Substitutions in a nanobody against a bacterial response regulator receiver protein

The target is a response regulator receiver protein from bacteria, and the binder is a nanobody.

Target sequence: MSSEAGLYKILIMDDQELILESSSELLTILGYDVETSKNGEEAASLFENAYNEGEPFDLVILDLTVPGGMGGVKTLATMKKITSDFKAVVSSGYSNDPIMSDYKNYGFDGVLIKPFKLEVLQETLDKLFRD

Starting nanobody, with residues numbered sequentially along the chain as in the target: EVQLVESGGGLVQPGGSLRLSCAASDYDVSKYSVGWYRQAPGKGREFVAAILKFFGDLYADSVKGRFTISRDNSKNTVYLQMNSLRAEDTAVYYCAALSYGEKFRRYWGQGTQVTVSS

A model of the two together, with the target as the first chain:
Amino acid sequence: MSSEAGLYKILIMDDQELILESSSELLTILGYDVETSKNGEEAASLFENAYNEGEPFDLVILDLTVPGGMGGVKTLATMKKITSDFKAVVSSGYSNDPIMSDYKNYGFDGVLIKPFKLEVLQETLDKLFRD
Amino acid sequence: EVQLVESGGGLVQPGGSLRLSCAASDYDVSKYSVGWYRQAPGKGREFVAAILKFFGDLYADSVKGRFTISRDNSKNTVYLQMNSLRAEDTAVYYCAALSYGEKFRRYWGQGTQVTVSS
Repeated sequence: MSSEAGLYKILIMDDQELILESSSELLTILGYDVETSKNGEEAASLFENAYNEGEPFDLVILDLTVPGGMGGVKTLATMKKITSDFKAVVSSGYSNDPIMSDYKNYGFDGVLIKPFKLEVLQETLDKLFRD
Repeated sequence: EVQLVESGGGLVQPGGSLRLSCAASDYDVSKYSVGWYRQAPGKGREFVAAILKFFGDLYADSVKGRFTISRDNSKNTVYLQMNSLRAEDTAVYYCAALSYGEKFRRYWGQGTQVTVSS
């Protein structure tokens, strides 16, 4: 009976199961409620359902590229058609990707480089939810 | 339903040691992550240590070298060995488990009081 709702609700989209599980582990340790998705289509569906049920996500962490599926940029655009009341972070394994340095022009509020470290996740999310 | 029961708290002198236990039900500590947190009066809960599925043992900087997390899978129990205790370690200590599946959330125990006082 000791479960309590997390500080914020986060959706992670990445095609790599290891990234989904390991990131969720770290974010849950930090006190967030986390849901996962394997591609942008699934992420957009989860996002819309949560919005319609009155339990919207506060943050989405979207992998830039999903082989054979909708990647992070298109996924964010789809989500923003539903609401703009959330934060968005783009993630990638490469710090040199042009989108990672130009993320605000694509509508993202921040960036994360995979694989995620606890300290980096904490610092990034604290900054986003502080303002 | 996940249930976590902490024990082993108490009053101890500075420099002393305690071992906290977290006995889990409906949560397999051999497969899933377990963490320890603490809450001092008037403060939020802060991370102390965890056994993580993918990252191994993690420790907050304030406890590194003094605290050791471990588990006994035969008893489905996680331990926090606390050595070289200091007054600032005084807190209620909570064990936490992650939800299984595609939804992740912390499940808390009831907590056990640790008081370090001279």

The structures and the binding effects described here were all computed; none of them was measured.

Binding of the target by this binder after L98V was predicted to remain comparable. Residue 98 is in CDR3, and in the starting design L98 packed against E25 and T28 on a target helix. V98 kept T28 and exchanged E25 for I29, the next residue along. Valine is a little smaller than leucine but just as greasy, which probably explains why the swap cost nothing noticeable. The starting design stayed the running best.

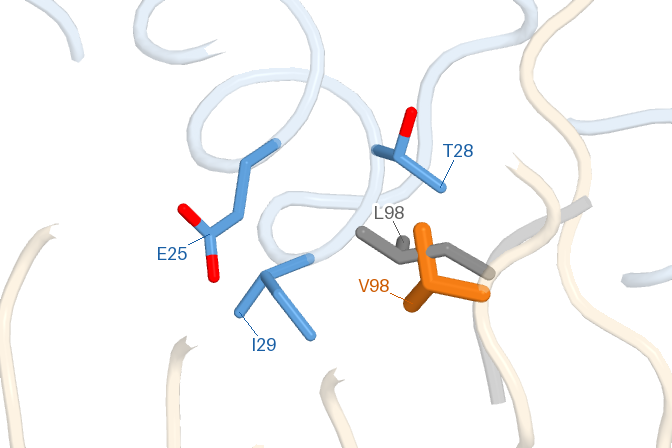
Close-up of L98V, with the old side chain in gray, the new one in orange and target residues E25, T28 and I29 in blue. The close-ups each come from a single predicted structure, whose polar contacts are dashed; the description keeps to bonds found in a majority of the models.

Here's the takeaway for L52I combined with F104Y: predicted binding held steady. L52, in CDR2, had touched the target's E25 and I29, and I52 kept only I29. F104, in CDR3, had packed on S24, T28 and V34 while its backbone paired with the backbone of V34. Y104 kept that pairing and the contacts with S24 and V34, but lost T28. Elsewhere, the binder's R45 formed a salt bridge with E4 and its R105 came up against D33. Tyrosine keeps the aromatic ring of phenylalanine, so the modest change at 104 is perhaps unsurprising. Neither substitution was carried forward.

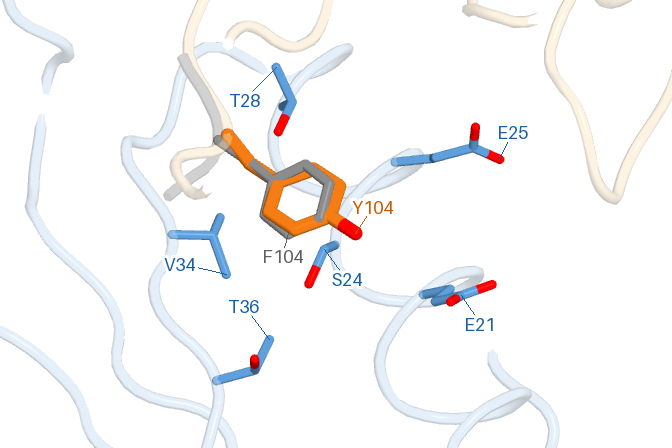
Close-up of F104Y, with target residues E21, S24, E25, T28, V34 and T36.

Should R106Y be adopted, the target was predicted to be held equally tightly. R106 lies late in CDR3, where it rested on T28 and G31 of the target without forming a salt bridge. Y106 still rested on T28 but no longer reached G31. Since the arginine's charge had no acidic partner here, giving it up was probably cheap. The running best was unchanged.

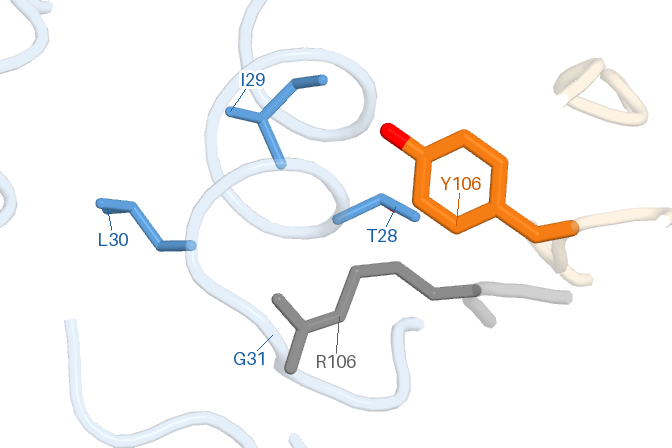
Close-up of R106Y, with target residues T28, I29, L30 and G31.

Binding of the target by this binder after F54L and L98S was predicted to deteriorate. F54, in CDR2, had covered L18, E21 and S22 of the target, and its backbone had hydrogen-bonded to E25. L98 had packed on E25 and T28. With both substitutions in place, the model could not settle either residue in a reliable position, so there are no new contacts to compare. Both changes removed greasy surface, leucine being smaller than phenylalanine and serine being small and polar, and that may have loosened the fit. The two were made together, so the loss cannot be assigned to either one, and the design was set aside.

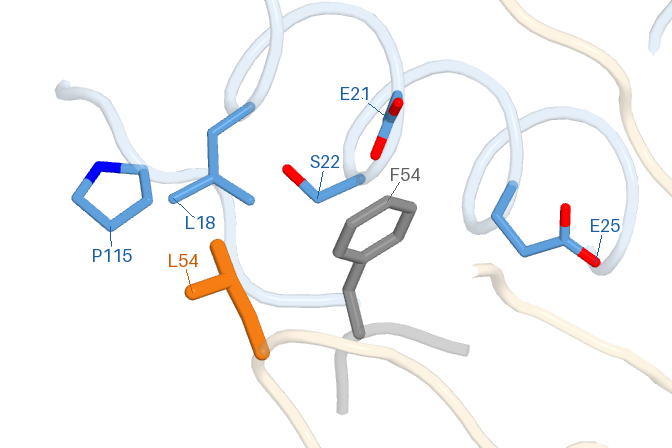
Close-up of F54L, with target residues L18, E21, S22, E25 and P115.

Here's the takeaway for S33D combined with F54I: predicted binding held steady. S33, in CDR1, had hydrogen-bonded to the target's E25 and packed against it. D33 still packed there, but it placed one negative charge near another. I54 kept the contacts F54 had made with L18, E21 and S22, kept the backbone hydrogen bond to E25, and added packing on E25. The backbone of the neighboring F55 also gained a hydrogen bond to E25. These gains may have offset the unfavorable charge at 33, though the pair was never separated. The running best remained the starting design.

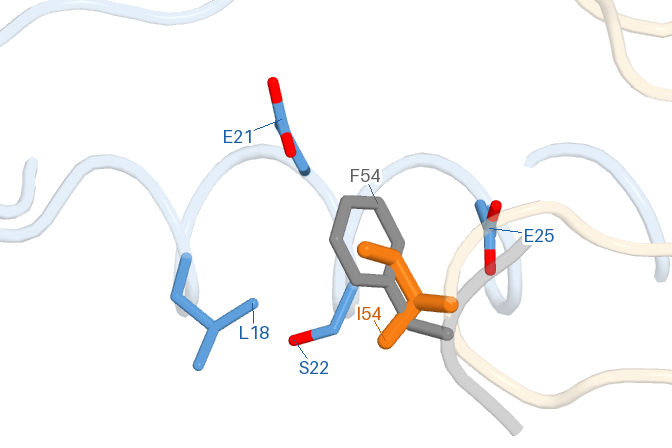
Close-up of F54I, with target residues L18, E21, S22 and E25.

Should L52P be adopted, the target was predicted to be held far more tightly. L52 had packed on E25 and I29, and P52 kept only I29. Around it, F54 and F104 of the binder both moved onto E25, while S33 lost its hydrogen bond to that residue. I52 had also given up E25 and kept I29, in a design that came out level, so the direct contacts at 52 do not account for the gain. Proline is much more rigid than leucine or isoleucine, and it may have held the CDR2 loop in a shape that suited the target. L52P was carried forward as the new running best.

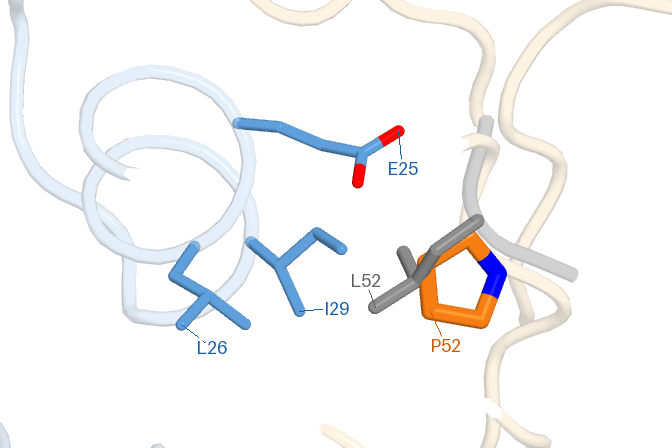
Close-up of L52P, with target residues E25, L26 and I29.

Binding of the target by this binder after L98I and E102V was predicted to improve. In the running best, L98 packed on T28, and I98 covered both T28 and I29. Residue 102, also in CDR3, held T36 on a target strand through backbone hydrogen bonds, and these survived the change from glutamate to valine. In the starting design, E102 had sat close to the target's E42, a pairing of like charges, so removing the negative charge may have helped. The improvement belongs to the pair, since neither substitution was tried alone. Both were carried forward.

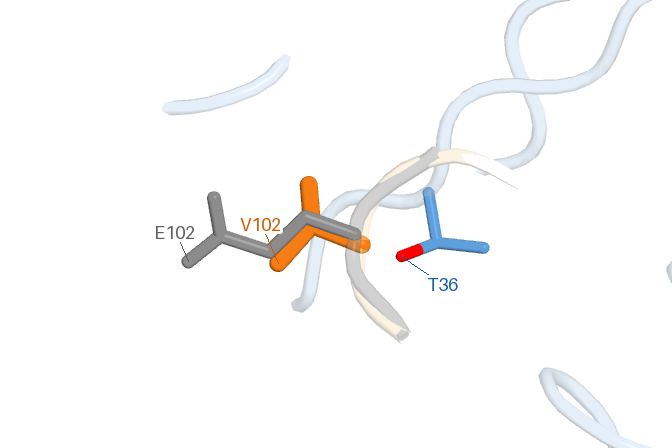
Close-up of E102V, with target residue T36.

Here's the takeaway for Y100Q combined with R105T: predicted binding became far weaker. Y100, in CDR3, had packed on E25 and hydrogen-bonded to it, whereas Q100 made only slight contact with E21. R105 had only grazed T28, and T105 had no lasting contact with the target. The disturbance spread along the loop: V102 lost its backbone hydrogen bonds to T36, and K103 lost its packing on E35. A restored hydrogen bond from S33 to E25, new packing of P52 on E25 and a salt bridge between the binder's K64 and the target's E119 did not make up for this. Glutamine has no aromatic ring to replace tyrosine's, which probably mattered, although R105T was present too. The running best stood.

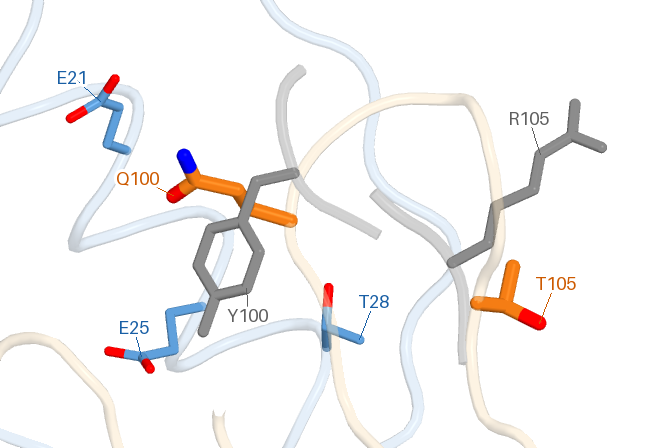
Close-up of R105T and Y100Q, with target residues E21, E25 and T28.

Should I98R and V102A be adopted, the target was predicted to be held far more weakly. I98 had packed on T28 and I29. R98 left I29, packed on E25 and T28, and hydrogen-bonded to S24. A102 kept backbone pairing with T36 but lost one of the hydrogen bonds V102 had made there. P52 now touched E25, while F54, Y100 and F104 all moved off it. The long, charged arginine may have crowded out those neighbors, but the two substitutions were not tested apart. Neither was kept.

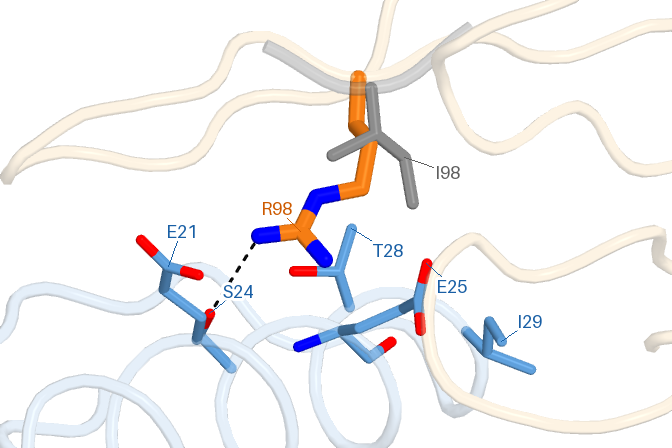
Close-up of I98R, with target residues E21, S24, E25, T28 and I29.

Binding of the target by this binder after S33T and K53H was predicted to deteriorate sharply. S33 had packed on E25; T33 hydrogen-bonded to E25 and packed on I29 instead. K53, in CDR2, had reached E25 through a backbone hydrogen bond, and H53 kept it. The framework residue Y37 even gained packing on I29. On paper little was lost, so the contacts do not explain the result, and nothing shows which substitution was responsible. The running best kept S33 and K53.

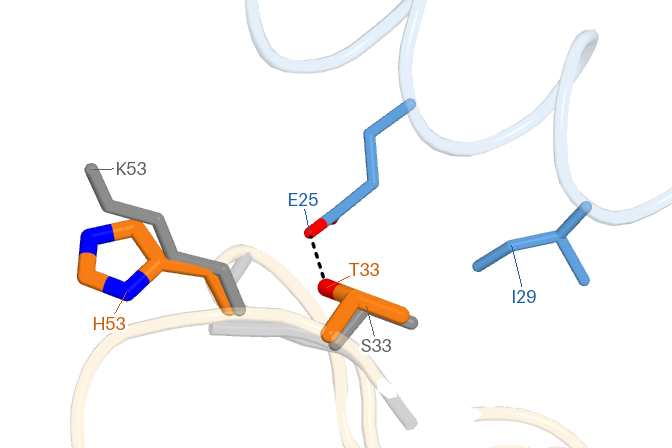
Close-up of S33T and K53H, with target residues E25 and I29.

Here's the takeaway for F104Y on its own: predicted binding held steady. By this stage F104 packed on S24, E25, T28 and T36, with its backbone paired to that of V34. Y104 kept all of this except the contact with E25. The added hydroxyl made no hydrogen bond to the target, and the ring was retained, which fits a neutral result. The running best kept phenylalanine.

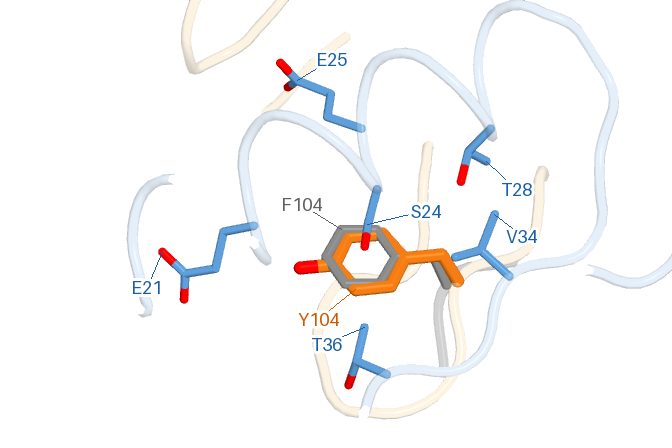
Close-up of F104Y, with target residues E21, S24, E25, T28, V34 and T36.

Should R106L and Y107L be adopted, the target was predicted to be held more tightly. R106 had packed on T28 and G31, and L106 kept only T28. Residue 107, next to it in CDR3, had no lasting contact with the target either before or after the change. F104 also moved off E25. The interface therefore shrank slightly while the prediction improved, and the contacts do not say why. Both substitutions were carried forward together, with the credit undivided.

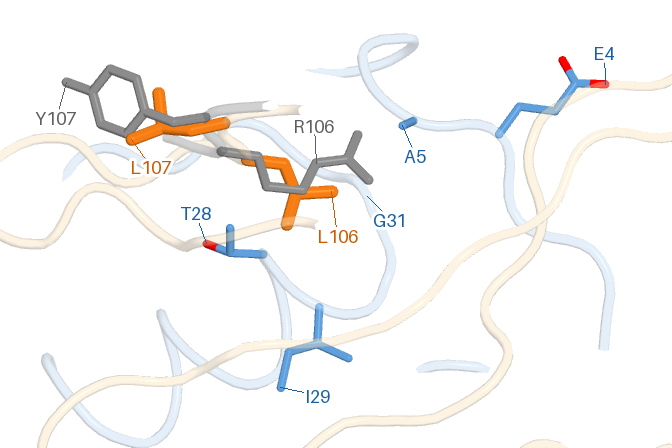
Close-up of R106L and Y107L, with target residues E4, A5, T28, I29 and G31.

Binding of the target by this binder after F54Y and F55Y was predicted to remain comparable. F54 had packed on L18, E21, S22 and E25, and Y54 kept all four, along with the backbone hydrogen bond to E25, while adding a hydrogen bond to E21. F55 had packed on S22 and L26; Y55 did the same and hydrogen-bonded to the backbone of S22. I98 also reached I29, and F104 reached E21. Extra hydrogen bonds do not always pay, because polar groups must give up water to form them, and that may be why these brought no clear gain. The running best kept both phenylalanines.

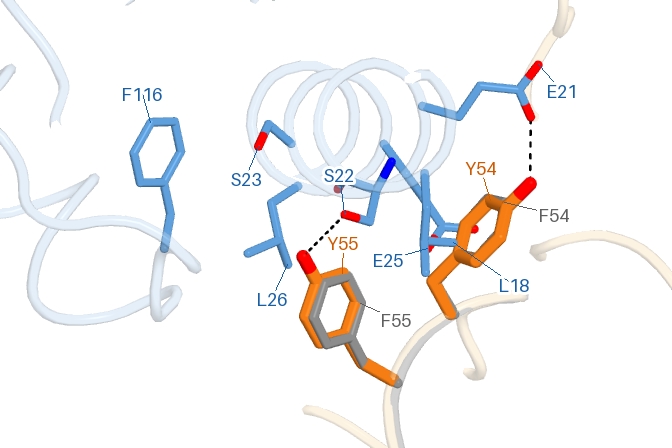
Close-up of F54Y and F55Y, with target residues L18, E21, S22, S23, E25, L26 and F116.

Here's the takeaway for K103R combined with F104T: predicted binding became far weaker. K103 had packed on the target's E35. R103 stayed there and formed a salt bridge with D33, but also came near the positively charged K9. F104 had packed on S24, T28 and T36; T104 lost that packing, keeping the backbone pairing with V34 and gaining a hydrogen bond to T28. Threonine is small and lacks a ring, so the lost packing is a likely cause, though K103R cannot be cleared. The design was dropped.

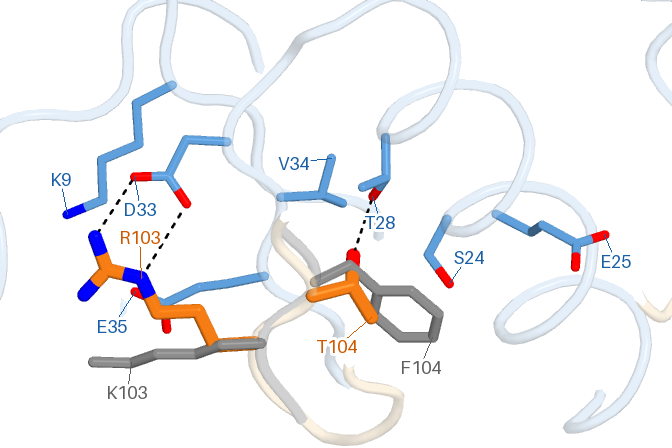
Close-up of F104T and K103R, with target residues K9, S24, E25, T28, D33, V34 and E35.

Should F104Y be adopted in the running best, which now carried L106 and L107, the target was predicted to be held equally tightly. Y104 reproduced every contact of F104: packing on S24, T28 and T36, and backbone pairing with V34. The shared aromatic ring again seems the simplest explanation. Phenylalanine stayed in place.

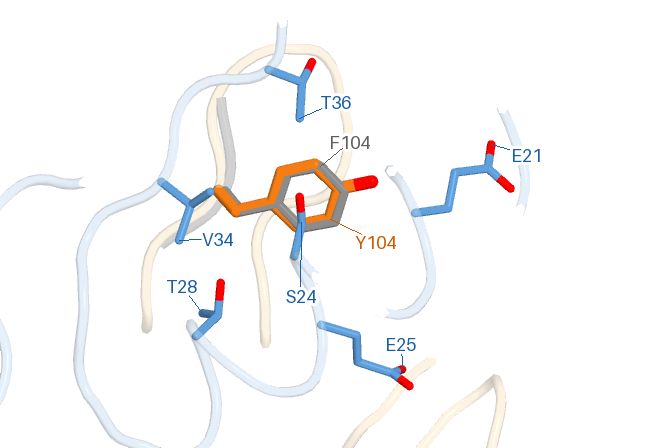
Close-up of F104Y, with target residues E21, S24, E25, T28, V34 and T36.

Binding of the target by this binder after L58I was predicted to remain comparable. L58, at the far end of CDR2, packed on L118 in another target helix, and I58 did the same. The binder's A50 also came to rest on I29. Leucine and isoleucine are equal in size and similarly greasy, so either probably suits a leucine partner. The running best kept L58.

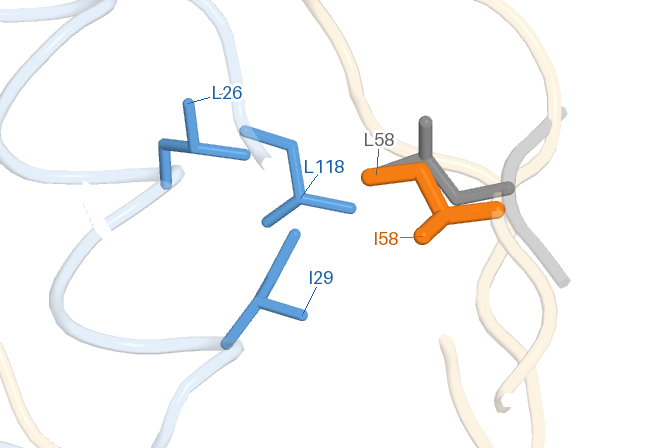
Close-up of L58I, with target residues L26, I29 and L118.

Here's the takeaway for G101Y combined with V102I: predicted binding became far weaker. G101 had only brushed T36, while V102 held T36 through backbone hydrogen bonds. Afterwards neither Y101 nor I102 kept a lasting contact with the target. Glycine has no side chain, so a bulky tyrosine in its place may have pushed this stretch of CDR3 away, but V102I was changed at the same time. The running best was unchanged.

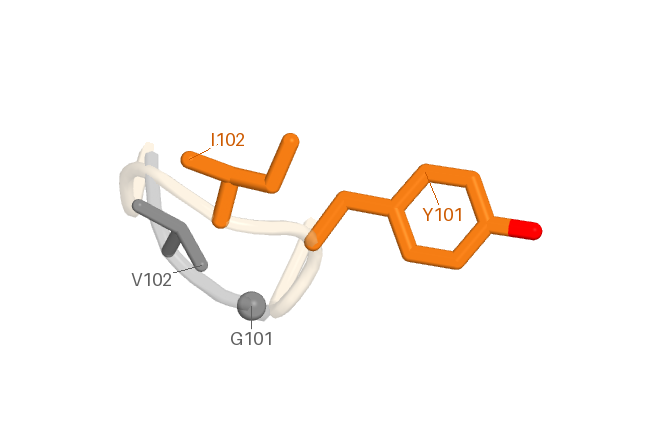
Close-up of V102I and G101Y, with the old binder laid onto the new pose; no target residue is close enough to be drawn.

Should I98N be adopted, the target was predicted to be held more weakly. I98 had packed on E25 and T28, and N98 kept only T28. S33 moved onto E25 and F104 onto E21, without rescuing the design. This substitution was made alone, so the loss belongs to it: asparagine's polar side chain is probably a poor replacement for a greasy one here. I98 was retained.

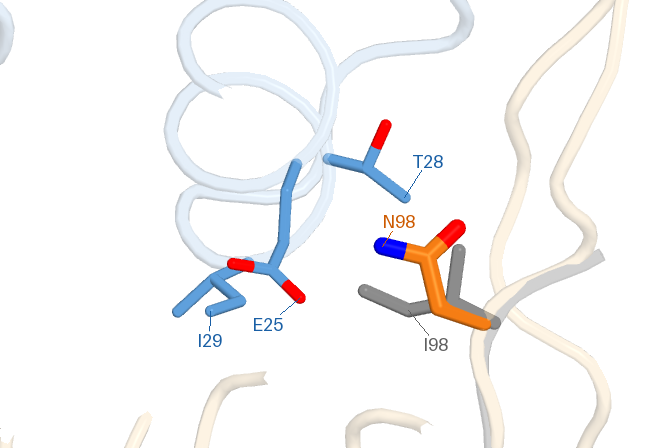
Close-up of I98N, with target residues E25, T28 and I29.

The overall best design is therefore the one carrying L52P, L98I, E102V, R106L and Y107L, predicted to bind far more tightly than the starting nanobody. Whether it does so in reality is unknown.

Final nanobody sequence: EVQLVESGGGLVQPGGSLRLSCAASDYDVSKYSVGWYRQAPGKGREFVAAIPKFFGDLYADSVKGRFTISRDNSKNTVYLQMNSLRAEDTAVYYCAAISYGVKFRLLWGQGTQVTVSS

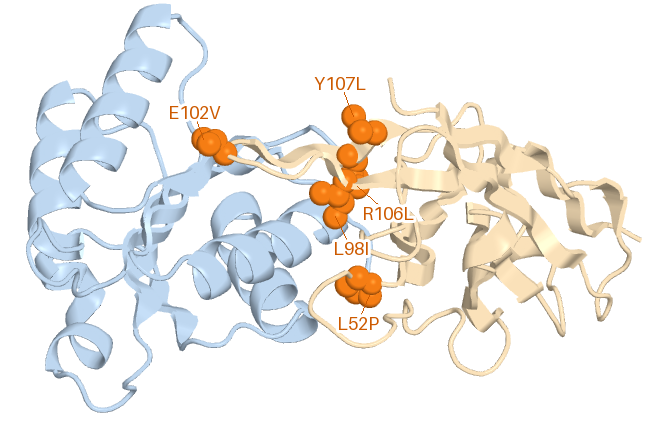
The whole final complex, with the target in pale blue, the binder in pale orange and the side chains that differ from the start as orange spheres.

What the predictions favor for this target is a mostly greasy, partly aromatic surface laid over the helix around E25, T28 and I29, with CDR3 also paired to the strand at V34 and T36. Proline at 52 has the clearest support, as a large gain from a single substitution. Position 98 favors a medium-sized greasy side chain: valine matched leucine, isoleucine was part of an improvement, and asparagine alone weakened binding. Serine and arginine there also appeared in weaker designs, but with other changes.

Position 104 favors an aromatic ring, phenylalanine or tyrosine, and threonine is best avoided, with the caution that it was tried only alongside K103R. Positions 54 and 55 accept phenylalanine or tyrosine, and 58 accepts leucine or isoleucine. Tyrosine at 100 looks worth keeping for its contacts with E25, and glycine at 101 and valine at 102 for the backbone hold on T36, though the evidence for all three comes from paired changes. Leucines at 106 and 107 helped as a pair, for reasons the contacts leave open. S33 and K53 are safest left alone together, since changing both was costly without a visible cause. Above all, the predictions advise against trading greasy or aromatic packing for a new polar contact: several designs gained hydrogen bonds or salt bridges and were still expected to bind no better, or much worse.